# Mutations in a nanobody against a fish cystatin

A tyrosine stands out on one strand of the target, a cystatin from Cyprinoidei, as the only aromatic residue of the binding site. The site also takes in aliphatic strand residues, nearby loops and a helix bearing acidic side chains. The binder is a 119-residue nanobody. All structures and binding effects here are model predictions, and experiments might show otherwise.

Target sequence: MNTEMLKCGEWTPEEPITPEEEDICLKMKSDIEKKAGVTFKAYIPLSFRTQLVSGTNHLVKVYVGVGVCVHAMIYEALPCSGRKMTVTGVQHPKIACEPLIPFGH

Starting nanobody: QLQLVESGGGLVQPGGSLRLSCEASGSVSSIIYEAWYRQAPGKQRELVAWILYNGSTDYADSVKGRFTISRDNAKNTVYLQMNSLRPEDTAIYYCAATRPGQRITNPHWGKGTPVTVSS

The two are predicted to dock like this:
Amino acid sequence: MNTEMLKCGEWTPEEPITPEEEDICLKMKSDIEKKAGVTFKAYIPLSFRTQLVSGTNHLVKVYVGVGVCVHAMIYEALPCSGRKMTVTGVQHPKIACEPLIPFGH
Amino acid sequence: QLQLVESGGGLVQPGGSLRLSCEASGSVSSIIYEAWYRQAPGKQRELVAWILYNGSTDYADSVKGRFTISRDNAKNTVYLQMNSLRPEDTAIYYCAATRPGQRITNPHWGKGTPVTVSS
Repeated sequence: MNTEMLKCGEWTPEEPITPEEEDICLKMKSDIEKKAGVTFKAYIPLSFRTQLVSGTNHLVKVYVGVGVCVHAMIYEALPCSGRKMTVTGVQHPKIACEPLIPFGH
Repeated sequence: QLQLVESGGGLVQPGGSLRLSCEASGSVSSIIYEAWYRQAPGKQRELVAWILYNGSTDYADSVKGRFTISRDNAKNTVYLQMNSLRPEDTAIYYCAATRPGQRITNPHWGKGTPVTVSS
């Protein structure tokens, strides 16, 4: 019982993109574009942070050209909920190399 | 077919400097991301620095302020200027490049160039 309280809810440090997180970024591209209100001609996933909740929040940094990144929050539901992924927020434009800072409520 | 050839590795004393080069040849059009990785004996390969096609760069914390990545587009060459070298920088250094449609986590790799920092 006690183990889940202290580890859940913490954000990992920002880490270089991994194959699993890159795949998530690529799958969610159109949803991120819809929330940002633009279509990206360049789309290069760079880094991420995760937070274990009832599911997983993925905060991702994607380079989208002309010195600009988008930061996107993607919620991944638990397997029992079908692992549905939802873009819950975006911050755009962001200067490249800006650190990932969790946002939203 | 894309080929990456690293050069400039060698033996250097602590506090010294080296400049690594990574020359790309063959299918070099539209490279969008280039990086230097390193692998010390018994350790996993780790990202050292990267550069995007627009010139944006970033570095691992362990090398910030000492290493500089740069690119000469006319020569299809990426450099890693390594200053204030320490024994813990000893590793095989690998160049990596990604073209459109490739994953940056599955790049084309060079053969590596060894760097030894020792008195």

Numbering runs sequentially along each chain and follows no antibody scheme.

## Asn54Asp/Ser56Thr

The first step changes two CDR2 residues: Asn54, which hydrogen-bonds to target Tyr63, and Ser56, which grazes target Ala96. Set against the start, the variant shows superior predicted binding and becomes the running best.

Asp54 keeps the hydrogen bond and also packs against Tyr63, while Thr56 brushes Tyr63 and Ala96. A closer fit around the ring may explain the gain, though neither mutation can be credited alone.

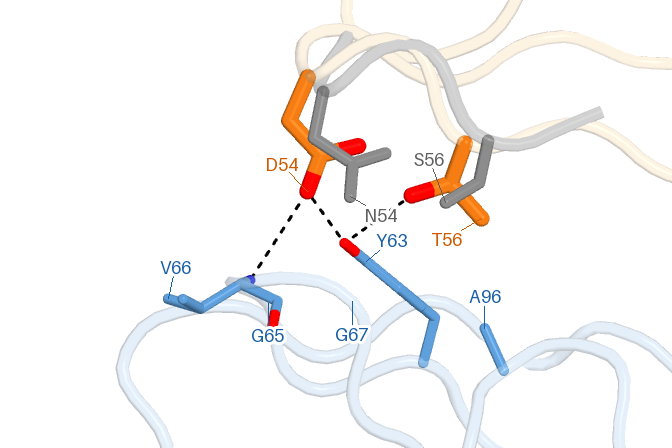
Asn54Asp/Ser56Thr, with old side chains in gray, new ones in orange, and target Tyr63, Gly65, Val66, Gly67 and Ala96 in blue. Each close-up shows one of several predicted models, with close polar atoms joined by dashes; the discussion ignores those that don't recur across predictions.

## Trp50Ile

Trp50 in CDR2 rests against target Leu46. Trp50Ile improves predicted affinity and is carried forward.

Ile50 only skims Leu46, but binder Tyr53 gains packing with target Ala42, and binder Ile104 with target Glu22. Removing the bulky indole may let the rest of the interface settle closer.

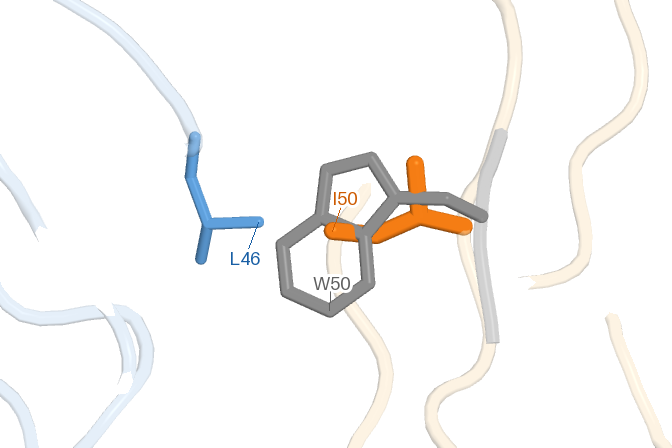
Trp50Ile beside target Leu46.

## Ile50Tyr

This step puts tyrosine in place of binder Ile50, which lightly contacts target Leu46. With Ile50Tyr introduced, modelled affinity falls sharply, and Ile50 stays.

No reliable bound arrangement emerges. Since isoleucine outperforms both tryptophan and tyrosine, the position probably has little room for an aromatic ring.

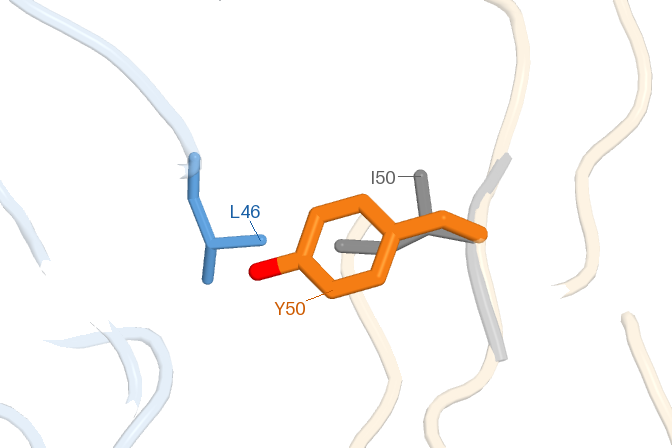
Ile50Tyr laid onto the earlier design's pose, beside target Leu46.

## Arg103Gly

Arg103 in CDR3 lies against Glu22 and Leu26 of the target helix and forms a salt bridge with its Asp23. Arg103Gly is expected to lower affinity greatly and is not kept.

The variant cannot be placed on the target with confidence. Glycine offers neither a charge nor a side chain to pack, and it may also loosen the loop.

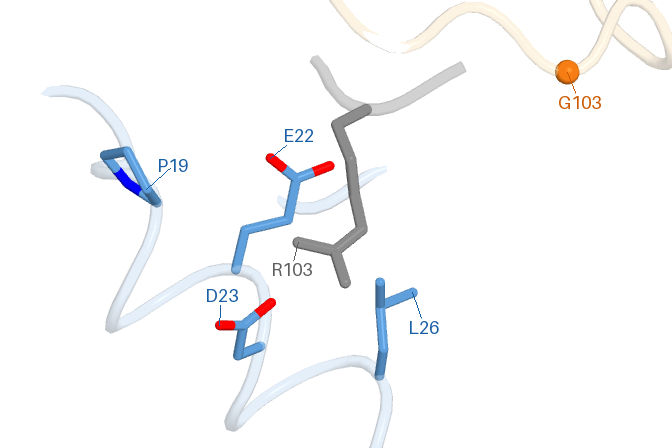
Arg103Gly laid onto the earlier pose, with target Pro19, Glu22, Asp23 and Leu26.

## Arg103Met

Methionine next replaces the same binder arginine, the partner of target Asp23. The computed effect on binding is strongly unfavorable, so Arg103 remains.

Again the binding geometry is uncertain. Methionine can mimic arginine's long nonpolar stem but not its charged tip, which suggests that this acidic helix calls for a positive charge.

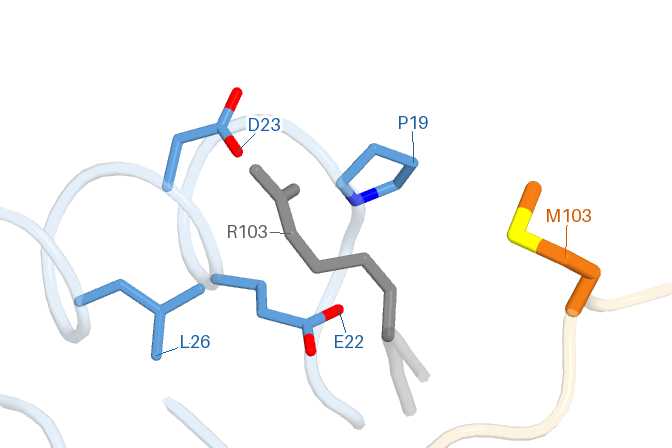
Arg103Met laid onto the earlier pose, with target Pro19, Glu22, Asp23 and Leu26.

## Pro100Glu

Pro100 in CDR3 makes no lasting contact with the target. Against the running best, Pro100Glu has superior predicted binding and is adopted.

Glu100 has no consistent target partner either, although binder Thr105 gains packing with target Glu22. Direct contacts at position 100 do not explain the result; releasing proline's backbone constraint may help the loop seat itself.

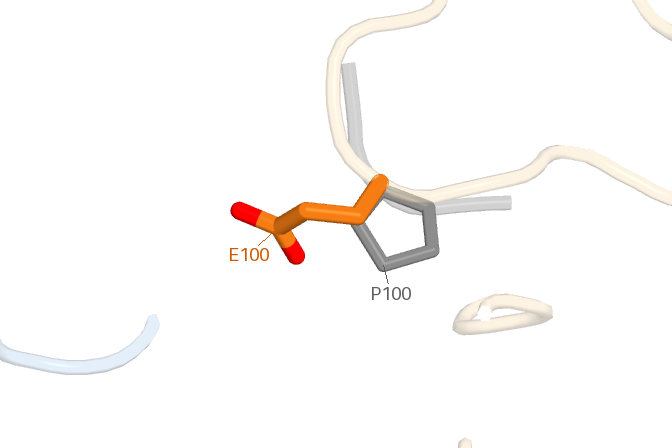
Pro100Glu, with no target residue close enough to be drawn.

## Ile104Leu

Ile104 in CDR3 packs among target Ile17, Glu22 and Ile44, and its backbone hydrogen-bonds to Glu22. Ile104Leu weakens predicted affinity and is set aside.

Leu104 retains the backbone bond but packs only against Ile44, and binder Tyr53 loses target Ala42. As the two side chains are isomers, the position of the branch likely matters for filling this patch.

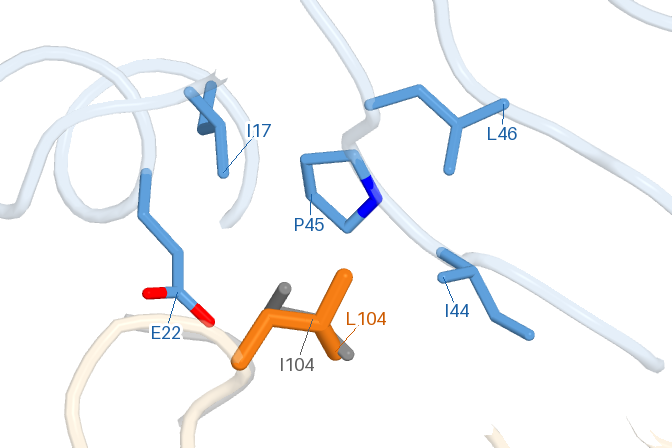
Ile104Leu among target Ile17, Glu22, Ile44, Pro45 and Leu46.

## Thr105Gln

Thr105 in CDR3 nestles against target Ile17, Thr18, Pro19 and Glu22, and hydrogen-bonds to Glu22 through both backbone and side chain. With Thr105Gln introduced, computed affinity drops steeply, and threonine stays.

The prediction yields no dependable complex. Glutamine is polar too, but is probably too long to reproduce the bond made by threonine's hydroxyl in this close space.

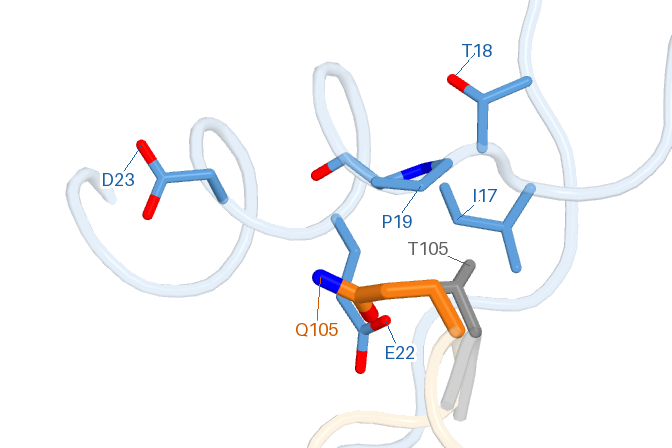
Thr105Gln laid onto the earlier pose, with target Ile17, Thr18, Pro19, Glu22 and Asp23.

## Thr56Val

In the running best, binder Thr56 now both hydrogen-bonds to target Tyr63 and packs against it. Thr56Val is expected to raise affinity and is carried forward.

Val56 keeps the packing without the hydrogen bond. Swapping a hydroxyl for a methyl preserves the shape, so the gain plausibly comes from a nonpolar surface that sheds water more easily to meet the ring.

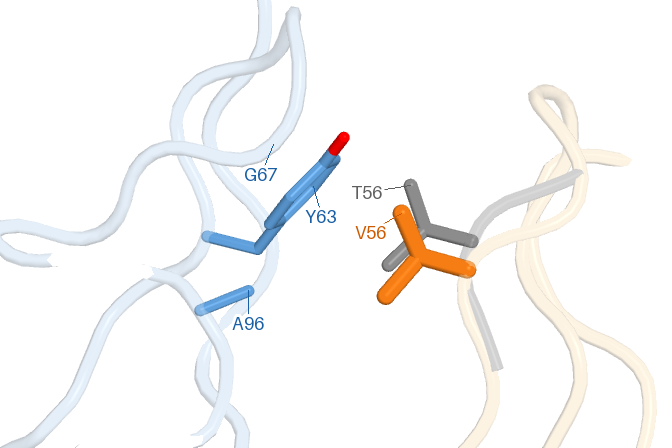
Thr56Val near target Tyr63, Gly67 and Ala96.

## Tyr53Leu

Tyr53 in CDR2 spans target Ala42, Ile44 and Tyr63. The predicted effect of Tyr53Leu on binding is unfavorable, and the tyrosine is retained.

Leu53 holds no stable contact, and a new hydrogen bond from binder Asp54 to the backbone of target Gly67 does not make up the loss. Leucine seems to lack the reach and flat face needed to bridge these residues.

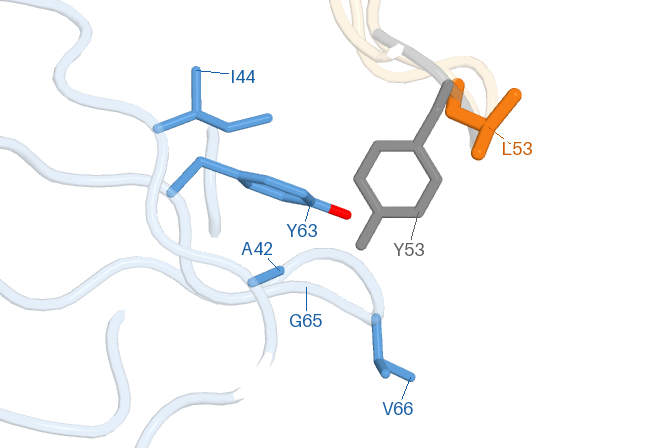
Tyr53Leu with target Ala42, Ile44, Tyr63, Gly65 and Val66.

## Thr105Leu

This step gives leucine the place of binder Thr105, which lies along target Ile17 to Pro19 and bonds to Glu22. The variant's modelled binding is far inferior to that of the running best, and it is dropped.

Leu105 still meets Ile17, Thr18 and Pro19 but loses its packing and hydrogen bonds with Glu22, while binder Ile104 loses target Ile17. Together with the glutamine result, this points to a need for a compact hydrogen-bond donor.

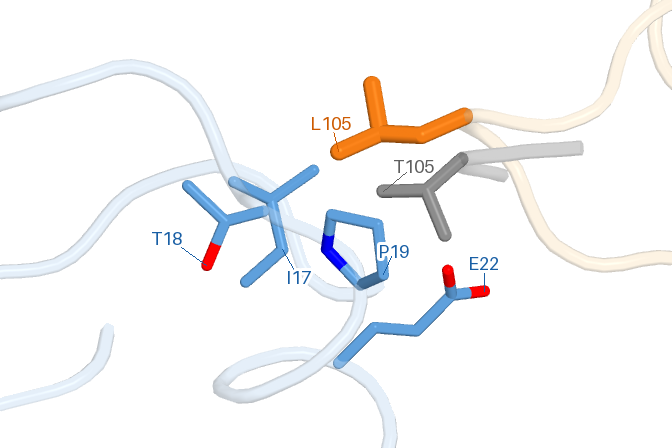
Thr105Leu with target Ile17, Thr18, Pro19 and Glu22.

## Tyr53Arg

Arginine now replaces the binder ring that covers target Ala42, Ile44 and Tyr63. Tyr53Arg weakens computed affinity and is not kept.

Arg53 finds no lasting partner, and binder Thr105 loses its packing with target Glu22. Length alone apparently cannot stand in for an aromatic ring on this largely nonpolar patch.

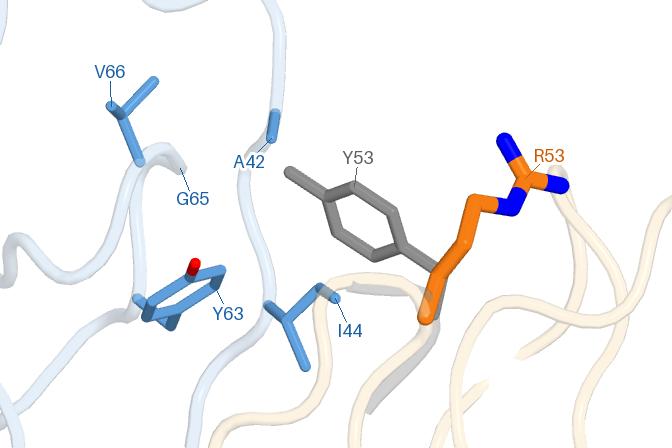
Tyr53Arg with target Ala42, Ile44, Tyr63, Gly65 and Val66.

## Ile104Ser

Binder Ile104, seated among target Ile17, Glu22 and Ile44, becomes serine. With this mutation, predicted affinity falls a long way, so isoleucine remains.

No trustworthy pose is available to inspect. A small polar side chain would presumably leave the target's two isoleucines uncovered, costing more than leucine's change of shape.

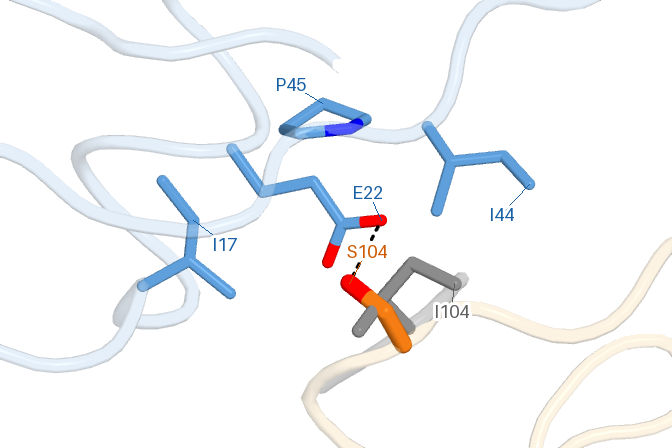
Ile104Ser laid onto the earlier pose, with target Ile17, Glu22, Ile44 and Pro45.

## Tyr33His

Tyr33 in CDR1 only grazes target Ile44 and Leu46 in the running best. Tyr33His is expected to lower affinity severely and is rejected.

His33 makes no regular contact, and binder Thr105 loses its packing with target Glu22. These small changes do not account for so large an effect; the tyrosine may help support the neighboring loops.

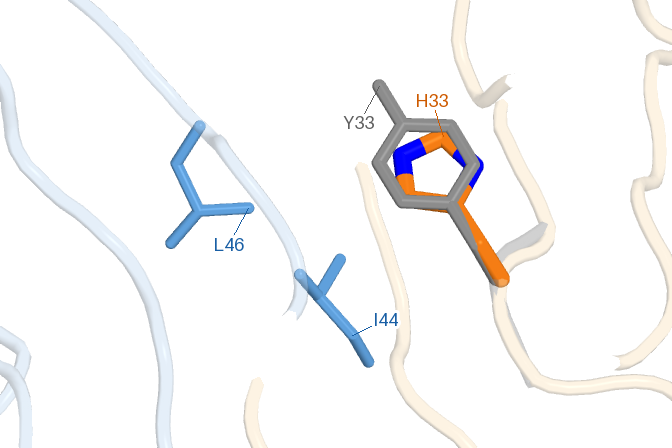
Tyr33His near target Ile44 and Leu46.

## Leu52Ile

Leu52 in CDR2 leans on target Tyr63. The predicted effect of Leu52Ile on binding is about nil, and the running best keeps leucine.

Ile52 also packs against Tyr63. Binder Tyr33 gains packing with target Ile44 while binder Tyr53 loses it with Tyr63, shifts that may roughly cancel.

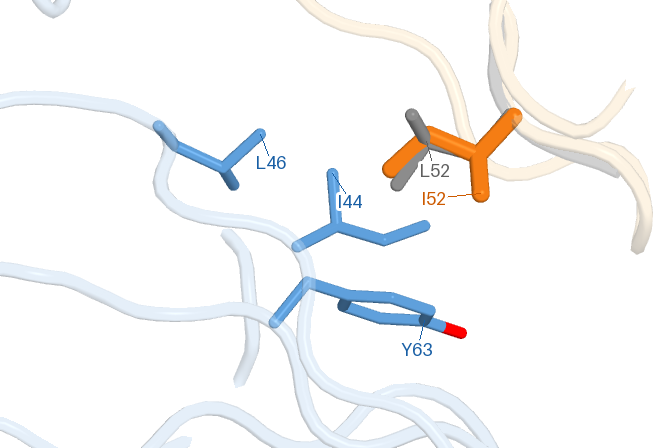
Leu52Ile with target Ile44, Leu46 and Tyr63.

## Val56Ser

Binder Val56, which packs against target Tyr63, returns to the starting serine. Compared with the running best, the variant has inferior predicted binding, and valine stays.

Ser56 both touches Tyr63 and hydrogen-bonds to it. As with threonine, the bond probably does not repay the cost of taking a hydroxyl out of water.

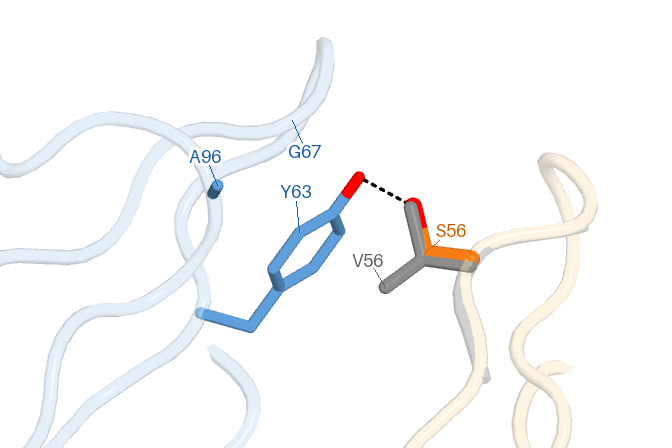
Val56Ser near target Tyr63, Gly67 and Ala96.

## Trp50Ile/Asn54Asp/Ser56Val/Pro100Glu

The overall best design carries these four mutations. Its predicted binding is far better than the start's, and its interface is modelled with confidence.

Final nanobody: QLQLVESGGGLVQPGGSLRLSCEASGSVSSIIYEAWYRQAPGKQRELVAIILYDGVTDYADSVKGRFTISRDNAKNTVYLQMNSLRPEDTAIYYCAATREGQRITNPHWGKGTPVTVSS

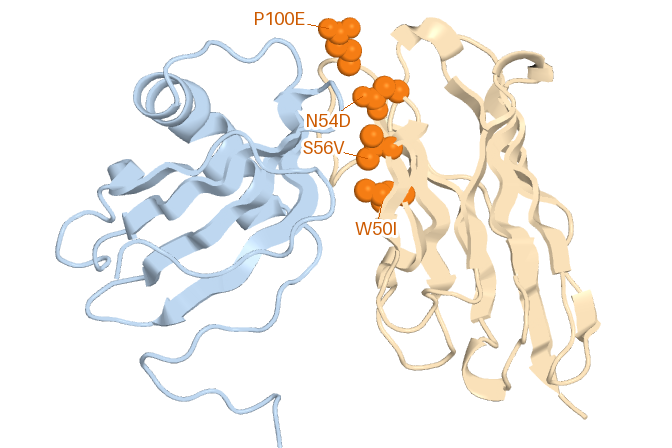
The whole final complex, with the target in pale blue, the binder in pale orange and side chains that differ from the start as orange spheres.

## What this target wants from a binder

At the target helix, the predictions favor a precise CDR3 trio: positively charged Arg103 for Asp23, β-branched hydrophobic Ile104 for nearby Ile17 and Ile44, and compact Thr105 with its hydroxyl on Glu22. Around target Tyr63, they favor aromatic Tyr53, leucine or isoleucine at 52 and nonpolar Val56. Binder Asp54 adds a hydrogen bond, though its own benefit is never isolated. Binder Ile32 and Leu47 complete the interface against target Ile44 and Pro16.

Among binder positions with little direct contact, the predictions prefer Tyr33, Ile50 and Glu100. They disfavor an aromatic ring at 50, a hydroxyl at 56, histidine at 33, loss of the ring at 53 or the charge at 103, a reshaped or polar side chain at 104, and a longer one at 105.